Mutating a minibinder against a clostridial peptidoglycan-binding protein

The starting design is a helical minibinder of 93 residues. Its target is a peptidoglycan-binding domain-containing protein from Clostridium, possibly represented here by a single domain.

Target sequence: MSVEIQKLKDEKIKDIQDYLNCKYSKERGFLISCDGLYNKELAIALIYALHRLEGFPVSICNDFDGRLLEGVKNNLPILIPGEKNDFVILLQHYLYCIGYKDIKFTGIYDNSTKNAVSNFALSNKLGNTTIVIPKVWESLVENLLYLN

Starting design: MKKRKKERNREERFELIERRWMEGKLAPDMALALFYANDNPDKDLEELKKMVEKDIKEHPNILKYFKKDPKKVFEKIEKADDELEEELEKELQ

Modelled complex:
Amino acid sequence: MSVEIQKLKDEKIKDIQDYLNCKYSKERGFLISCDGLYNKELAIALIYALHRLEGFPVSICNDFDGRLLEGVKNNLPILIPGEKNDFVILLQHYLYCIGYKDIKFTGIYDNSTKNAVSNFALSNKLGNTTIVIPKVWESLVENLLYLN
Amino acid sequence: MKKRKKERNREERFELIERRWMEGKLAPDMALALFYANDNPDKDLEELKKMVEKDIKEHPNILKYFKKDPKKVFEKIEKADDELEEELEKELQ
């Protein structure tokens, strides 16, 4: 237990968990842990949130497994700097979980969000991209699923 | 559009595109095309068109961001880029 499985609680991860539970509280079967620890449950919930914002019909009970990635291609938004919307909040949640810990969950595509996107894209061989196009979303999703 | 192997003023150009579209002085579809170009300074116009066409084939929803007519946008992008570059030169002096 000691050295092999030590994770520190993260208050901003807990904020993300609270946000998702609150936003999707009326969805059948949606309730995730709110303990400040990143895990596969949170990764799946973040991908579920992306589909819900896309308007893609998913059932959390039936699609938590591998089917969420297949839906990612259908209605992914393009996000550019200056936008203010729920997709930007979700992008900021994704980036924070992936390791961009200075990001704030403002819902505004600000310079810190742009810089995190660019650094993420470079690290994932997507070029020095400052906008979020669908291939960036696909890479973000893959990174969330295979964290840790 | 000529290839720009290593682009000077990429950050300043980015800020100018952003400002113009947020102020309503640049149509959103043209702003998107100019961001694509600024993010890919090593691509000429034909390479950029092919990249966008490939992205659209892989993700058809991109078409809505070009009002379903990317050819019309790219027919005008060189003029828009020239105007952007001219304005940028004035601001940097």
């Amino acid at each position: 237990m000691s050295v092999e499985i030590q994770k520190l609680k993260d208050e901003k991860i807990k904020d993300i968990q609270d946000y998702l539970n609150c936003k999707y509280s009326k969805e059948r079967g949606f309730l995730i842990s709110c303990d400040g620890l990143y895990n596969k449950e949170l990764a799946i919930a973040l991908i579920y949130a992306l589909h819900r914002l896309e308007g893609f019909p998913v059932s959390i009970c039936n699609d938590f497994d591998g089917r969420l990635l297949e839906g990612v291609k259908n209605n992914l938004p393009i996000l550019i700097p200056g936008e203010k919307n729920d997709f930007v909040i979700l992008l900021q949640h994704y980036l924070y979980c992936i390791g961009y810990k200075d990001i704030k969950f403002t819902g505004i595509y600000d310079n810190s969000t742009k810089n995190a996107v660019s650094n993420f894209a470079l690290s994932n061989k997507l070029g020095n991209t400052t906008i979020v196009i669908p291939k960036v979303w696909e890479s973000l999703v893959e990174n969330l699923l295979y964290l840790n | 559009m000529k290839k720009r192997k290593k682009e000077r003023n990429r950050e300043e150009r980015f800020e100018l595109i952003e400002r113009r579209w947020m102020e309503g002085k640049l149509a959103p579809d043209m702003a998107l095309a100019l961001f694509y170009a600024n993010d890919n300074p090593d691509k000429d116009l034909e390479e950029l068109k092919k990249m966008v066409e490939k992205d659209i084939k892989e993700h058809p929803n991109i078409l809505k961001y070009f009002k379903k007519d990317p050819k019309k946008v790219f027919e005008k992008i060189e003029k828009a880029d020239d105007e952007l570059e001219e304005e940028l030169e004035k601001e940097l002096q």

Binder helices 1 and 2 cover two target loop segments, I78 to E83 and N128 to I133. Binder helix 4 lies along target N74 to I78, and the loop before it meets target P134 and E138. All structures and binding effects described here are computed, and none has been tested by experiment. Each trial mutates the parent, the best design so far.

Trial 1. F35Y + E58K changes binder F35, which rests against target I80, P81 and I131, and binder E58, which has no steady partner on the target. On this prediction, the pair would make binding much weaker. The variant cannot be placed reliably on the target, and neither mutation can be blamed alone.

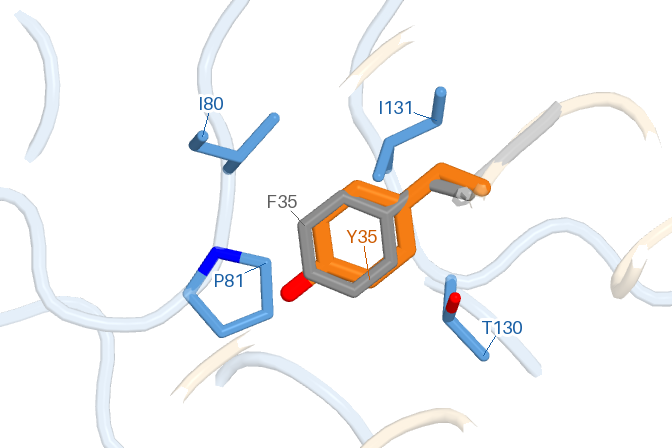
F35Y, with the variant laid onto the parent's pose, showing the old side chain in gray, the new one in orange and target I80, P81, T130 and I131 in blue. The close-ups each come from a single predicted structure, whose polar contacts are dashed; a bond that most other predictions lack is treated as absent in the text.

Trial 2. D55Q removes a negative charge from binder helix 3, where the aspartate only grazes target I133 and K135. There is reason to expect much weaker binding. No dependable pose emerges, but the aspartate may supply a useful attraction to the target lysine even without close contact.

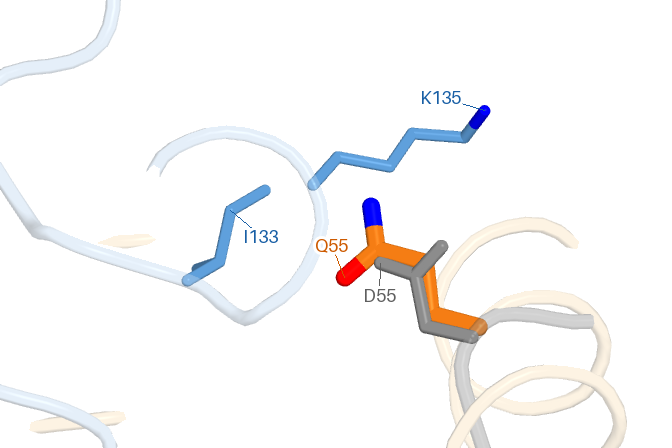
D55Q beside target I133 and K135.

Trial 3. W21F replaces a tryptophan in binder helix 1 that lies against target I80 and E83 and hydrogen-bonds to the backbone of target P81. With W21F applied, predicted binding is enhanced, and this variant becomes the parent. Phenylalanine gives up the hydrogen bond but keeps the packing and adds target G82, suggesting that the smaller ring fits this loop more closely.

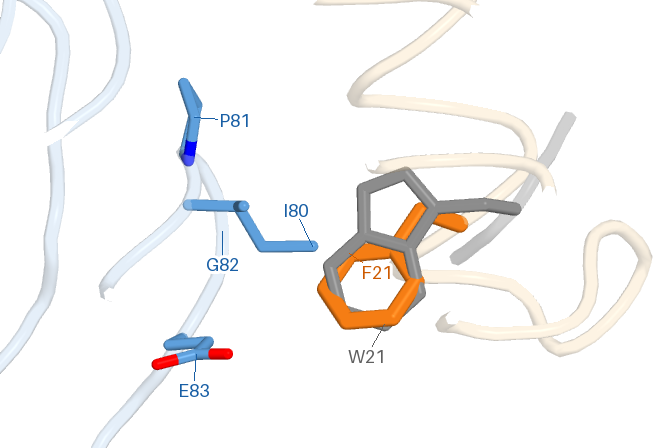
W21F with target I80, P81, G82 and E83.

Trial 4. F35M puts a flexible chain in place of the ring on binder helix 2 that meets target I80, P81 and I131. The prediction is for much weaker binding. The variant's position is uncertain, so its contacts are unknown, but hydrophobic character alone seems insufficient here.

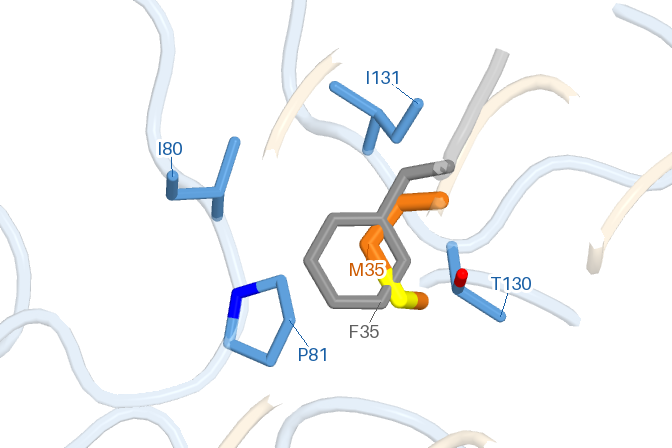
F35M with target I80, P81, T130 and I131.

Trial 5. H59N shortens a binder loop residue that touches target P134 and E138. Binding is expected to weaken greatly. Of those partners, asparagine keeps only P134. Elsewhere, binder L32 loses target I78, while binder Y65 gains a hydrogen bond to target E83. The histidine ring probably spans a patch that the smaller amide cannot.

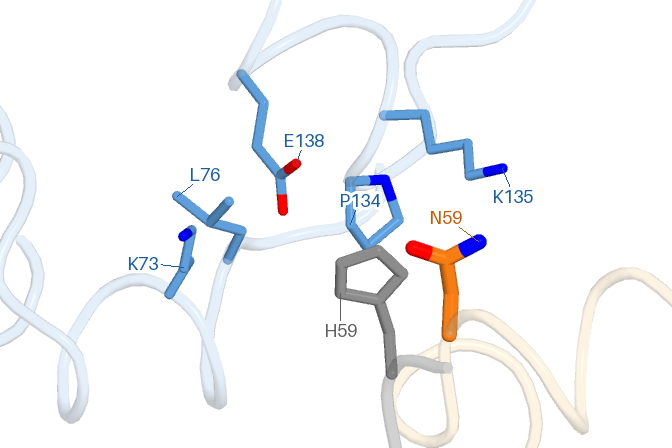
H59N among target K73, L76, P134, K135 and E138.

Trial 6. Y65L replaces a tyrosine in binder helix 4 that covers target P77 and I78 and hydrogen-bonds to the latter's backbone. With leucine in place, modelled binding is sharply reduced. Only the packing against target I78 survives at this position, and gains at binder R10, L32 and K64 do not compensate. Aromatic rings pack well against proline, so the loss of both ring and hydrogen bond is a plausible cause.

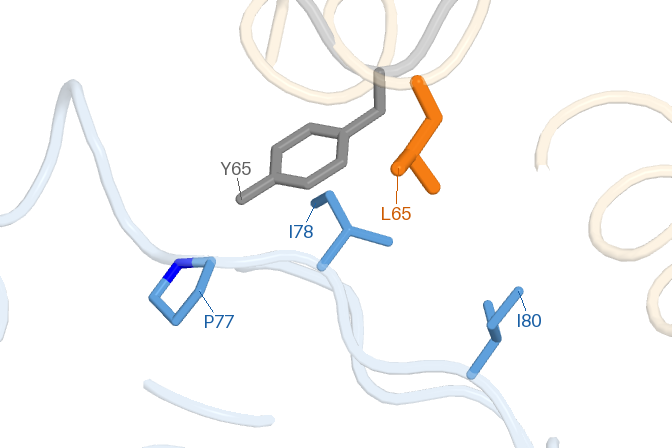
Y65L with target P77, I78 and I80.

Trial 7. E58R reverses the charge of a residue in binder helix 3 that makes no lasting target contact. On this prediction, binding would be weaker. Arginine finds no steady partner either, so contacts do not explain the result. Longer-range repulsion from target K135 is one possibility, which could also apply to E58K in trial 1.

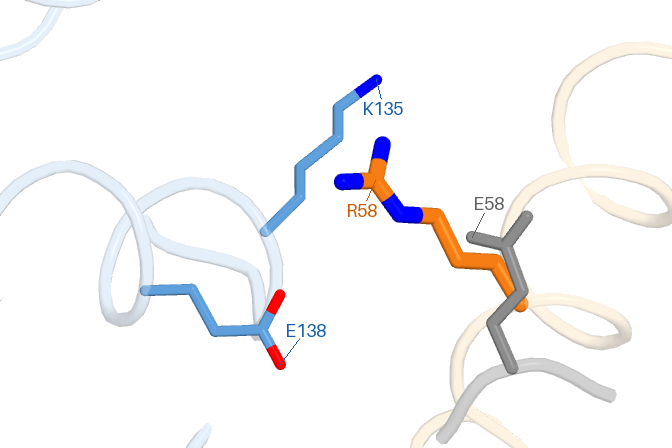
E58R with target K135 and E138.

Trial 8. F35Y + D39N alters the binder ring against target I80, P81 and I131, along with an aspartate that hydrogen-bonds to target T129 and T130. There is reason to expect a large loss of binding strength. Tyrosine keeps the packing and adds a hydrogen bond to the backbone of target P81. Asparagine still bonds to target T130, but no longer to its backbone or to T129. This thinner network may be costly, although other contacts shift too and neither mutation is tested alone.

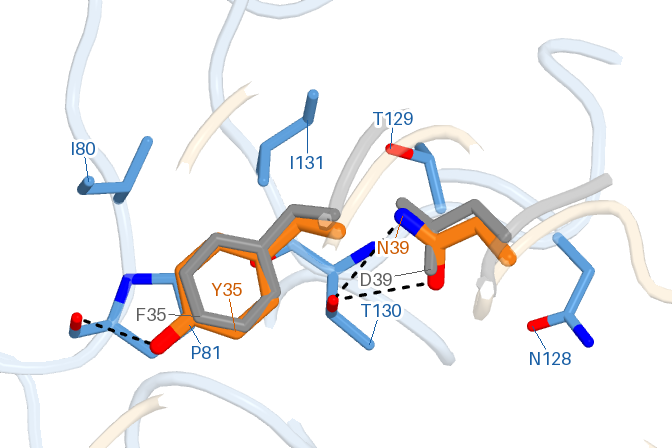
F35Y + D39N with target I80, P81 and N128 to I131.

Trial 9. F35L + Y36F changes neighbors on binder helix 2, the first touching target I80, P81 and I131, the second target I131 and I133. With both applied, computed binding is greatly reduced. The variant has no trustworthy pose, and the cause could be the lost ring, the lost hydroxyl or both.

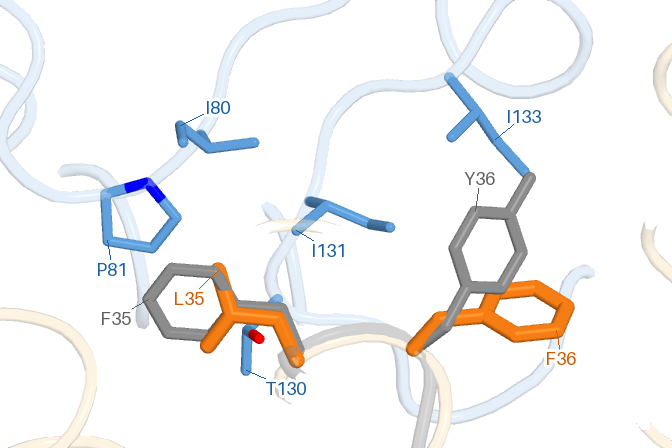
F35L + Y36F, laid onto the parent's pose, with target I80, P81, T130, I131 and I133.

Trial 10. E11V replaces the glutamate in binder helix 1 that forms a salt bridge with target K114. The prediction points to weaker binding. Valine, short and uncharged, makes no steady target contact, so the missing charge pair is the likely reason.

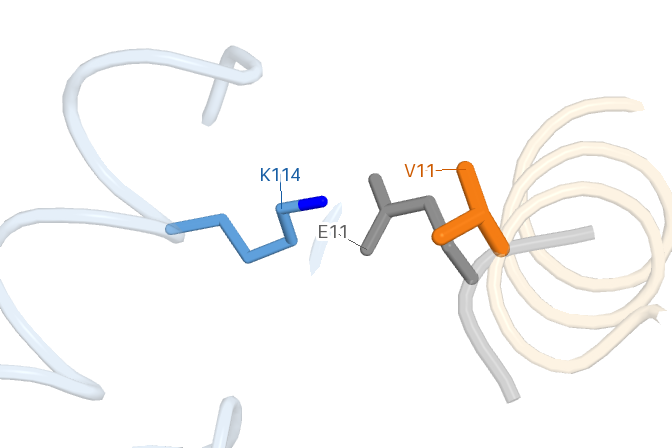
E11V beside target K114.

Trial 11. P28R replaces a proline in binder helix 2 that just brushes target I80. Binding is expected to strengthen, and the mutation joins W21F in the parent. Arginine hydrogen-bonds to the backbone of target I78 and forms a salt bridge with target E83, while binder K64 gains a hydrogen bond to target N75. The longer side chain probably helps by engaging a loop that proline hardly reaches.

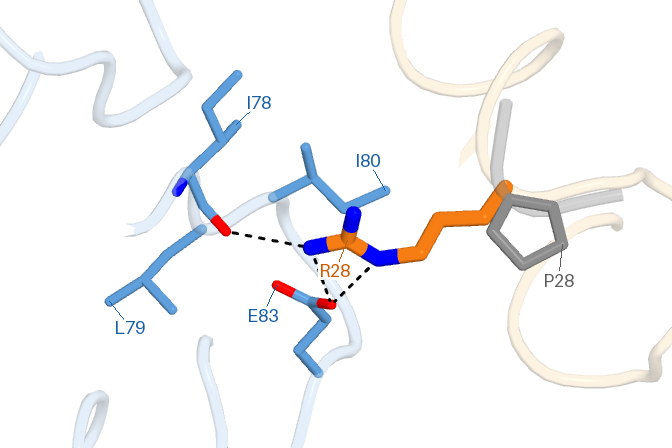
P28R with target I78, L79, I80 and E83.

Trial 12. F35I substitutes a branched aliphatic side chain for the binder ring that contacts target I80, P81 and I131. With F35I applied, predicted binding falls steeply. Isoleucine retains both target isoleucines but misses P81, and binder contacts with target N128 to T130 are rearranged. Its shape apparently cannot stand in for a broad, flat ring.

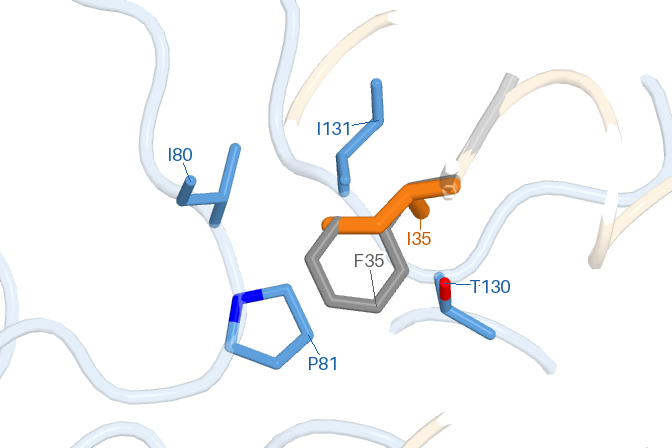
F35I with target I80, P81, T130 and I131.

Trial 13. F35M is now made in the parent carrying R28, where binder F35 has the same three partners. On this prediction, binding would be much weaker. Methionine touches all three, yet hydrogen bonds from binder R10 to target N128 and from binder D39 to target T129 disappear. Taken with trials 4 and 12, this suggests that the rigid ring both fills the site and steadies nearby polar contacts.

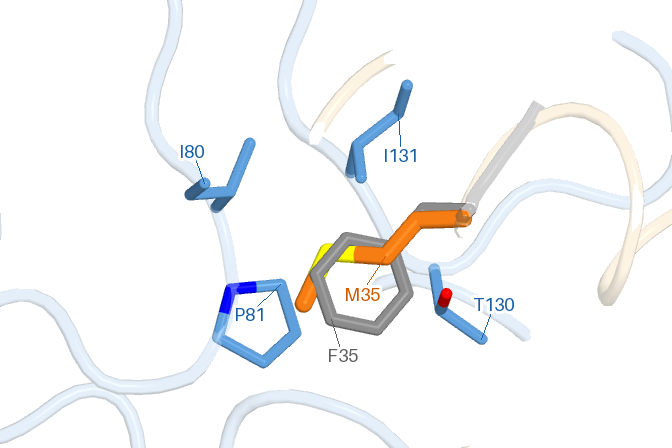
F35M among target I80, P81, T130 and I131.

Trial 14. R8E + R28F replaces two binder arginines: R8, in a loop without steady target contact, and R28, which bonds to target E83 and the backbone of target I78. There is reason to expect stronger binding, and both mutations enter the parent. Binder E8 still has no steady partner, while F28 trades the polar bonds for packing against target I80 and E83. Covering that isoleucine may be the benefit, but the charge reversal at binder position 8 could also contribute.

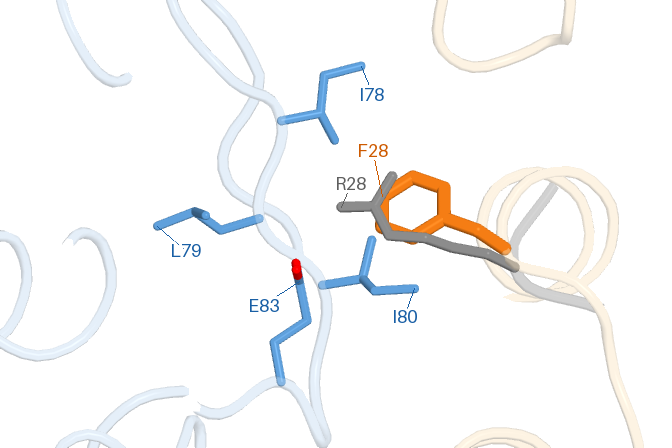
R28F with target I78, L79, I80 and E83.

Trial 15. L32I moves the branch point of a side chain in binder helix 2 that leans on target I78. With L32I applied, predicted binding is roughly maintained, and the parent is kept. Isoleucine preserves that contact, although binder F21 loses target G82. Either isomer seems adequate here.

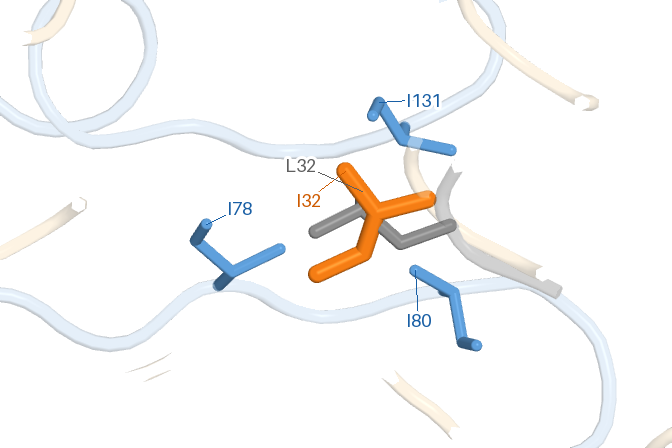
L32I with target I78, I80 and I131.

Trial 16. A31I enlarges an alanine in binder helix 2 that is in marginal contact with target I80. The prediction is for much weaker binding. Isoleucine makes no better contact, and binder F14 loses target P81. The added bulk may disturb how the binder helices sit, though the contacts alone do not establish this.

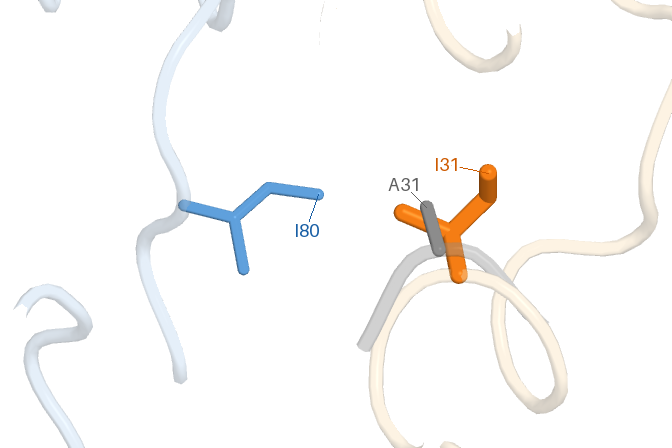
A31I beside target I80.

The best design is the parent from trial 14, which carries R8E + W21F + P28F relative to the start. It is predicted to bind much more strongly than the starting design, and its interface is modelled with confidence.

Final design: MKKRKKEENREERFELIERRFMEGKLAFDMALALFYANDNPDKDLEELKKMVEKDIKEHPNILKYFKKDPKKVFEKIEKADDELEEELEKELQ

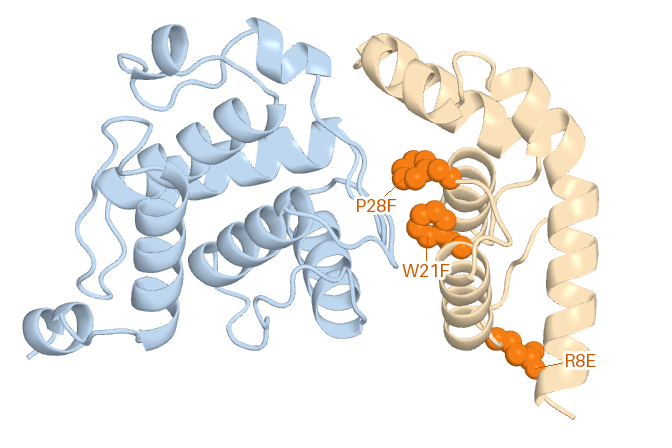
The final complex, with the target in pale blue, the binder in pale orange and the side chains that differ from the start as orange spheres.

The predictions favor a binder that surrounds the target loop from P77 to E83 with aromatic rings: phenylalanine at binder positions 21 and 35, tyrosine at 65 and, at least alongside E8, phenylalanine at 28. Binder position 32 accepts leucine or isoleucine against target I78, while position 31 does better with alanine than with a bulky isoleucine.

Around this patch, the predictions favor complementary polar groups: binder E11 and D55 paired with target K114 and K135, binder H59 against target P134 and E138, and probably binder D39 hydrogen-bonded to target T129 and T130. The changes to avoid are neutralizing those acids, shortening the histidine, placing a positive charge at binder position 58, and exchanging the rings at binder positions 35 and 65 for nonaromatic side chains.